Student: The target is a nuclear transport factor 2 family protein from Pseudomonadota.

Target sequence: MTQAFDRWAAGGTTFFTDMLWSDVVWTIKGSGPSAGVYRGVDSFVQQAVQPFVSRLSSPVRPVSKRVWAEGDHVIVQWDGVGVARDGQAYNNSYAWIFHMRDGKAFEATAFLDLAPYDDVLRRIPVPAASGG

Starting minibinder: LSAAFRAIMFFFWFQFQQFVLYYEANGNEPSDEELEEMFEEILEEQFEDGDFTEEERQFLIEQFEEFLEARRQ

Predicted structure:
């Protein structure tokens, strides 16, 4: 707790590295372009999270949640709503399963409806000028 | 309480971090005021009153204040 807490406080803006080991393995189950294995926090953020959230005009917010913890596992089931940059609603239901060690997750498995998720990615253009 | 609190606290900070990434992805680094608004929105509007005891809420507030202080270094 104390060592992890001190590292969290010093880490500033990157709570992902305070909640996930840097070499976490994040698996998105299902089929389609977003399904697969993302190895490492940086890969997960850059390849899965950032591309999706950059296409929103309103970030995804939970409208319901249920949480369980048993032993070294944390399970989150939640429904989210957001708005894509073209004004269309995005709705989804998620189940995240985290395997914890020393206060952080080293494995994560995500279940969600990849059809509407991948539709946002296909429908909304990549913001190609952002990286310059 | 510890297992349930750990799980819901984990989800809370995941939601906060996603908001930060959203703002950064749109070309803006959020100001301290914007971060405070995000934290307040999540704590007060997206979670139910019964999700946290008063002590647990104070712990989250202290974590957030430390986050802001660390960010300035």
């Amino acid at each position: 707790m104390t060592q992890a807490f001190d590292r969290w406080a010093a880490g500033g803006t990157t709570f992902f590295t305070d909640m996930l080991w840097s070499d976490v393995v994040w698996t998105i189950k299902g089929s389609g372009p977003s399904a697969g294995v993302y190895r490492g926090v940086d890969s997960f953020v850059q390849q899965a999270v950032q591309p999706f959230v950059s296409r929103l005009s309103s970030p995804v917010r939970p409208v319901s949640k249920r949480v369980w913890a048993e032993g070294d596992h944390v399970i989150v089931q939640w429904d989210g709503v957001g708005v894509a940059r073209d004004g269309q609603a995005y709705n989804n239901s998620y189940a995240w399963i985290f395997h914890m060690r020393d206060g952080k997750a080293f494995e994560a498995t995500a279940f969600l409806d990849l059809a509407p998720y991948d539709d946002v990615l296909r429908r909304i253009p990549v913001p190609a000028a952002s990286g310059g | 309480l510890s297992a349930a609190f750990r799980a819901i606290m984990f989800f809370f900070w995941f939601q906060f971090q996603q908001f930060v990434l959203y703002y950064e992805a749109n070309g803006n680094e959020p100001s301290d005021e914007e971060l405070e608004e995000m934290f307040e929105e999540i704590l007060e509007e997206q979670f139910e009153d019964g999700d946290f005891t008063e002590e647990e809420r104070q712990f989250l507030i202290e974590q957030f204040e430390e986050f802001l202080e660390a960010r300035r270094q």

Every structure and change in binding here is predicted, not measured.

Is F47->Y expected to raise or lower affinity?

Tutor: It is expected to lower it. Either ring at this binder loop position rests against target K65, so the contacts leave the drop unexplained.

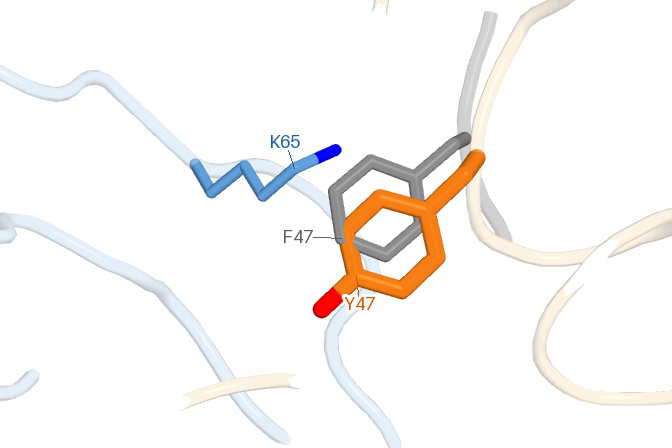
F47->Y beside target K65, with the old side chain gray, the new one orange and the target blue. Here and below, any dashes link polar atoms that lie close in one sampled model; only those that persist from model to model count as bonds in the text.

Student: Would A3->W + Y22->N make the binder better?

Tutor: Probably, yes, and this mutant becomes the current lead. In helix 1, A3 only grazes target A69, whereas W3 reaches V74, M100 and G103, plausibly burying more hydrophobic surface. Binder N22 trades tyrosine's hydrogen bond to the target backbone at S57 for bonds at V53 and L56. The pose also shifts, and neither edit can take sole credit.

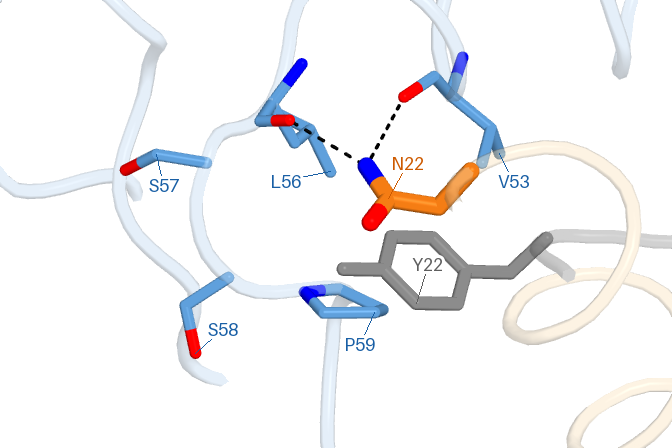
Y22->N among target V53, L56, S57, S58 and P59.

Student: Does the L21->H + N26->E mutant still hold onto the target as well?

Tutor: No, it is predicted to hold far less well. In the current lead, L21 touches target Q50 and N26 hydrogen-bonds to target R85. The mutant cannot be placed reliably, so its new contacts are unknown.

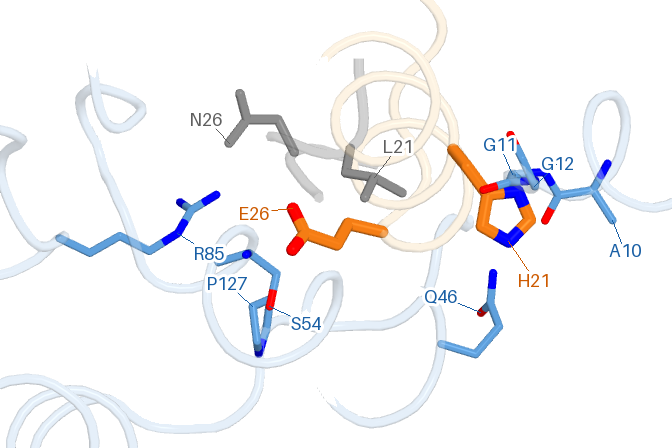
L21->H + N26->E laid onto the earlier pose, near target Q46, S54 and R85.

Student: Should W3->E + W13->M enhance or reduce affinity?

Tutor: A reduction is expected. Binder E3 leaves the target's V74 and M100 patch for A69 and the G71 backbone, while M13 keeps target F15 and adds M19. Losing tryptophan's hydrophobic cover at position 3 may be the cost, though both edits could contribute.

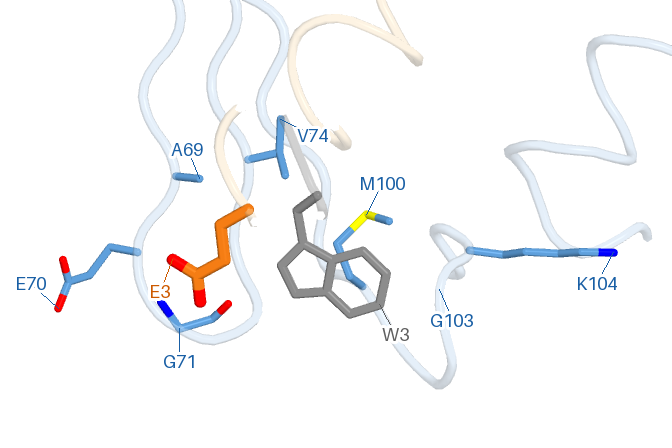
W3->E with target A69, G71, V74, M100 and G103.

Student: Would F10->W + F16->N improve the binder?

Tutor: Probably not; it looks far worse. Binder F10 nestles among target F16, M19, L20, W26, W96 and F98, and the binder's own F16 leans on target W8. No trustworthy pose emerges, so crowding the pocket or losing the aromatic contact are only guesses.

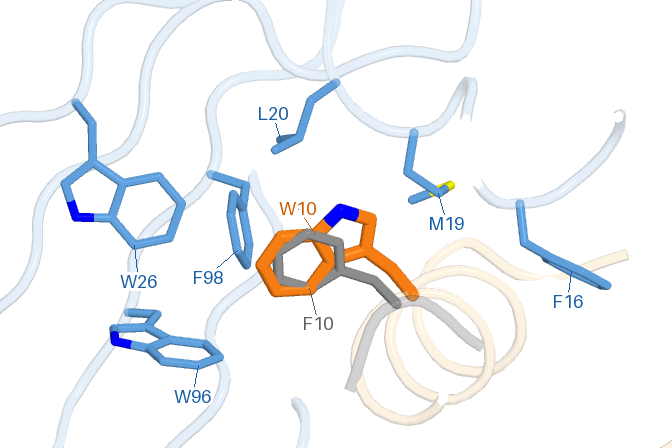
F10->W amid target F16, M19, L20, W26, W96 and F98.

Student: Does L21->V + E41->A hold on as well as the current lead?

Tutor: No, its modelled hold is weaker. The shorter V21 meets target V53 and S54 instead of Q50, and A41, in helix 2, cannot keep glutamate's salt bridge to target R61. Either change could matter.

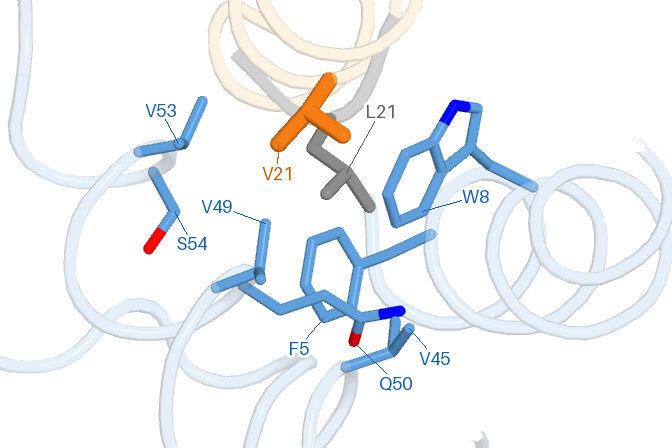
L21->V near target V49, Q50, V53 and S54.

Student: Is Q18->G + E41->T expected to be affinity-enhancing or affinity-reducing?

Tutor: Expected to be reducing. Binder Q18 touches target V53 and hydrogen-bonds to the V60 backbone; glycine hardly reaches the target and may loosen helix 1. T41 also gives up the bridge to target R61, a loss shared with the previous mutant, which suggests that the charge pair helps.

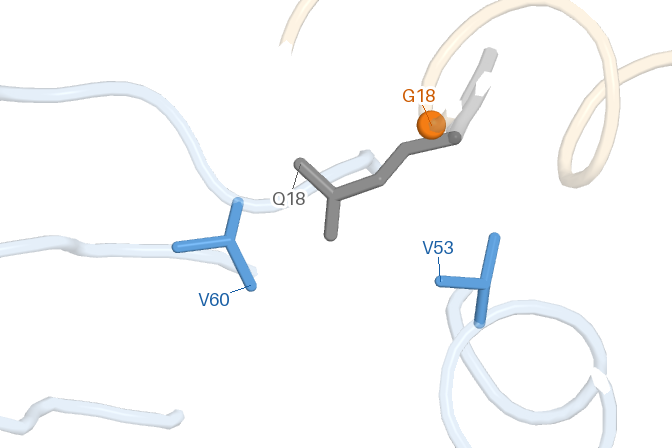
Q18->G beside target V53 and V60.

Student: Would R6->V + F19->I make a better binder?

Tutor: Probably not; it looks much worse. Binder R6 hydrogen-bonds to the target backbone at D18 and G103, which valine's side chain cannot do; it touches M100 instead. Further along helix 1, I19 keeps target P59 but loses R61. Both losses may count.

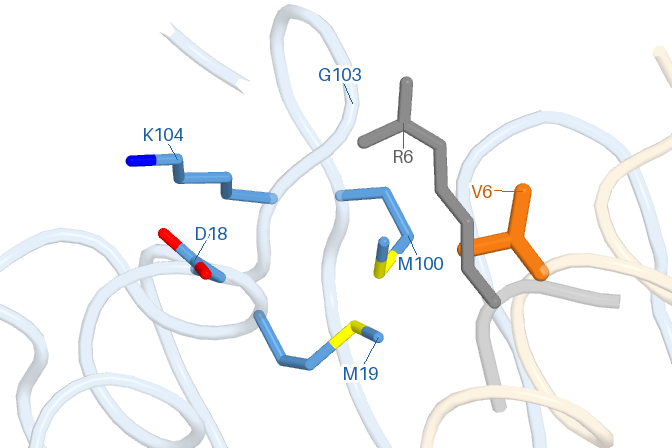
R6->V with target D18, M100 and G103.

Student: Does the F10->W + Q18->Y mutant keep its grip?

Tutor: No, the predicted grip is far weaker. The pose shifts, and binder W10 loses target F16, W26 and W96 while gaining M100 and a bond to the M19 backbone. Binder Y18 leaves target V53 and V60 for F16, V49 and W96. Both W10 mutants fare badly, hinting that tryptophan is too bulky here, although each carries a second edit.

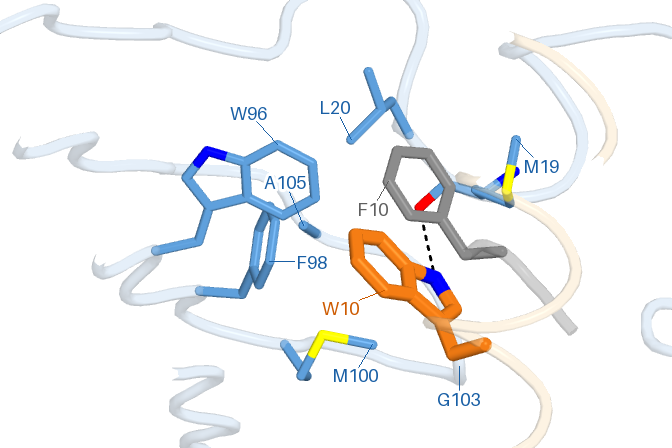
F10->W among target M19, L20, W96, F98 and M100.

Student: Which way is R6->K + D51->E expected to move affinity?

Tutor: Upward, by prediction, and both edits join the current lead. Binder K6 keeps the bonds to the target backbone at D18 and G103 and adds contact with M19. In the loop, E51 preserves the salt bridge to target K65. Both edits conserve charge and may refine the fit, but their shares cannot be separated.

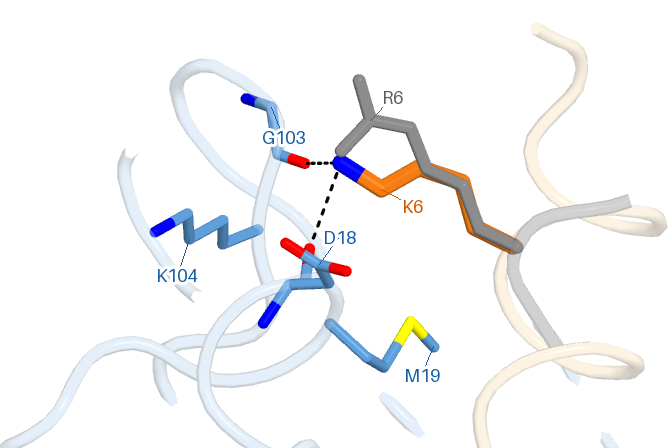
R6->K beside target D18, M19, G103 and K104.

Student: Would Y23->D + A25->G help?

Tutor: Probably not; it looks far worse. Binder Y23 has no lasting target contact, A25 sits against target S54, and the mutant has no dependable pose. Aspartate and glycine are both poor helix formers, so helix 1 may be destabilized.

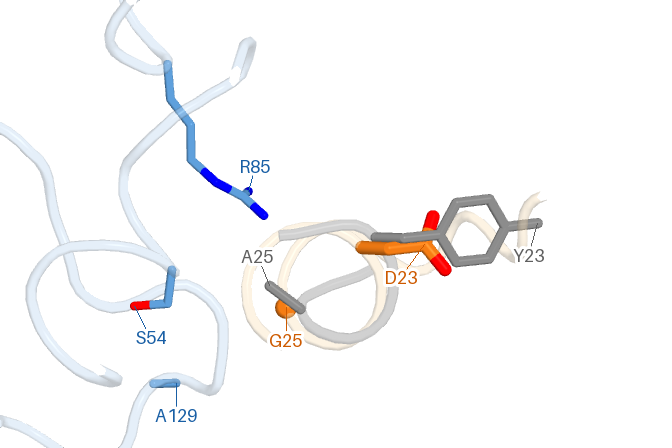
Y23->D + A25->G near target S54, R85 and A129.

Student: Does F47->P hold onto the target as well as before?

Tutor: Yes, and it is predicted to hold even better, becoming the current lead. Binder F47 touches target K65, whereas P47 lies along the strand at P62, V63 and S64. Binder E51 loses its bridge to target K65, but the G50 backbone now bonds to that lysine, and binder E45 pairs with target R61. Proline may set a loop shape that neither phenylalanine nor tyrosine favors.

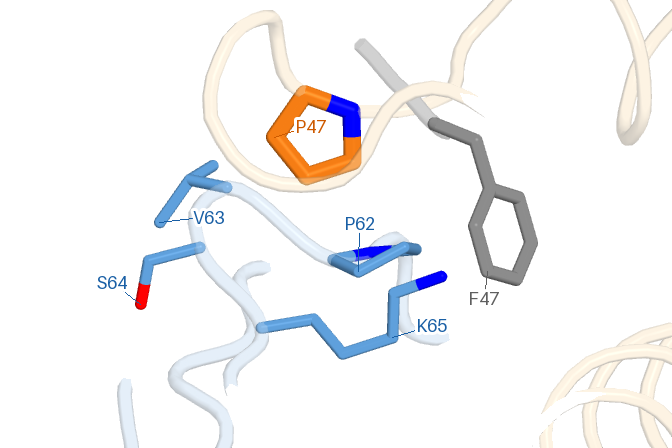
F47->P along target P62, V63, S64 and K65, with the old binder laid onto the new pose.

Student: Is F11->L + E51->D likely to strengthen or weaken binding?

Tutor: It is expected to weaken it. Binder L11 meets the same target residues as F11, namely P62, K65, W78 and W96, and neither acid at position 51 has a steady partner. Those contacts do not explain the result, though a ring may suit the tryptophans better.

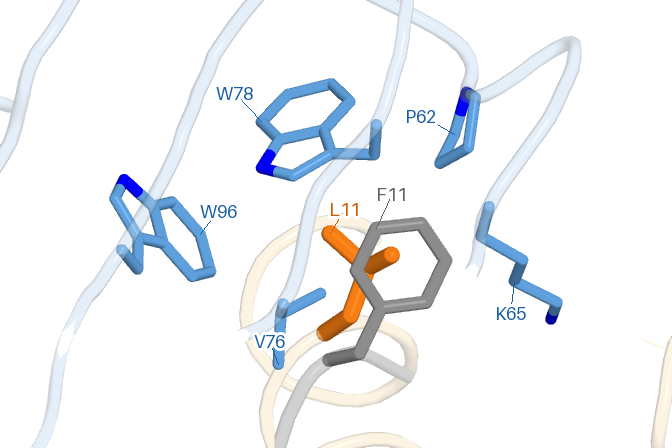
F11->L among target P62, K65, W78 and W96.

Student: Would I8->Y make the binder better?

Tutor: Probably not; it looks much worse. Tyrosine keeps target V67 and adds K65, but binder K6 and Q63 lose their hydrogen bonds to target D18, and F10 loses target W26. The larger side chain may disturb how helix 1 is seated.

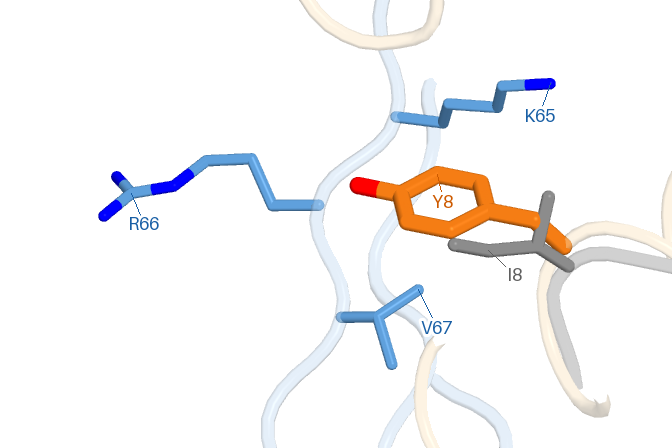
I8->Y beside target K65, R66 and V67.

Student: Does the A70->E mutant hold on as well?

Tutor: Yes, about as well in the prediction, and the current lead stays. Binder A70, in helix 3, touches target F5, while glutamate finds no stable partner, so that contact seems dispensable.

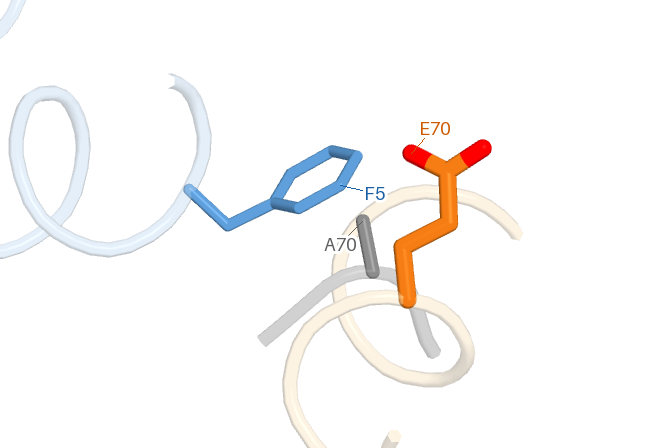
A70->E near target F5.

Student: Is D49->H + A70->Y expected to enhance or reduce affinity?

Tutor: Expected to do neither, so neither edit is kept. Binder Y70 extends from target F5 to M1 and D6, but H49 loses target S64, and binder E45 loses its bridge to target R61. These changes may cancel, or each may matter little.

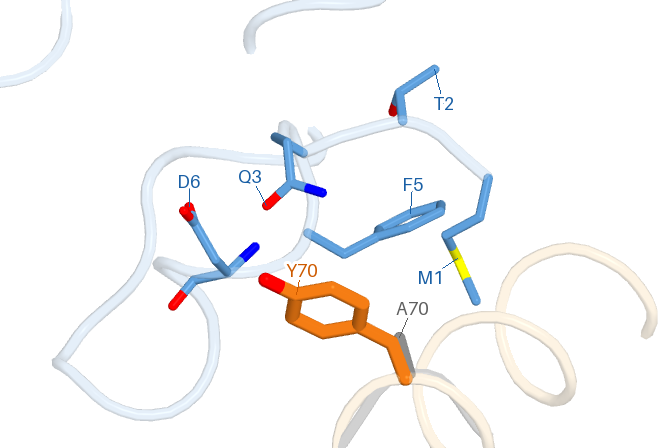
A70->Y with target M1, F5 and D6.

Student: Would Q17->Y + E45->D improve on the current lead?

Tutor: Probably not; it looks unchanged and is not carried forward. Binder Y17 keeps target W8 and F16 and adds V45 and V49, while D45 still pairs with target R61. Binder N22, A25 and N26 lose contacts with target V53, S54 and R85, possibly offsetting the gain.

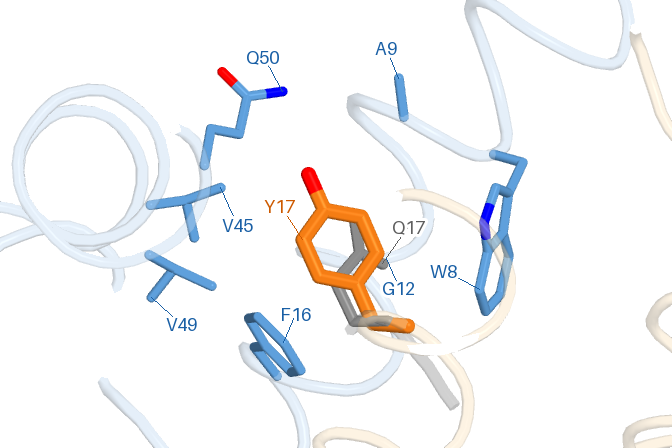
Q17->Y among target W8, F16, V45 and V49.

Student: Which design is best overall?

Tutor: The one carrying A3->W + R6->K + Y22->N + F47->P + D51->E. It is predicted to bind far better than the start, with a confidently modelled interface.

Final sequence: LSWAFKAIMFFFWFQFQQFVLNYEANGNEPSDEELEEMFEEILEEQPEDGEFTEEERQFLIEQFEEFLEARRQ

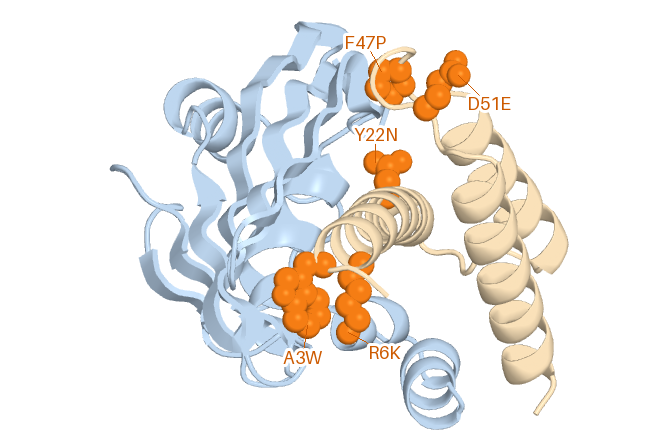
The final complex, with the target pale blue, the binder pale orange and the changed side chains as orange spheres.

Student: What does this target want from a binder?

Tutor: The predictions favor an aromatic face on helix 1: F10, F11 and F14 in the hydrophobic pocket around target W96, and W3 over target V74 and M100. They also favor polar anchors, with lysine at 6 and asparagine at 22 bonding to the target backbone, and acids at 41 and 45 facing target R61. Most of this rests on paired edits or contacts alone; proline at 47, against the target strand, is the one gain traced to a single edit.

They disfavor tyrosine at 8 or 47. Less certainly, they argue against tryptophan at 10, leucine at 11, removing the charge at 6 or 41, and glycine in helix 1. Position 70 looks tolerant, and added contacts bring no predicted benefit in the mutants that give up existing anchors to make them.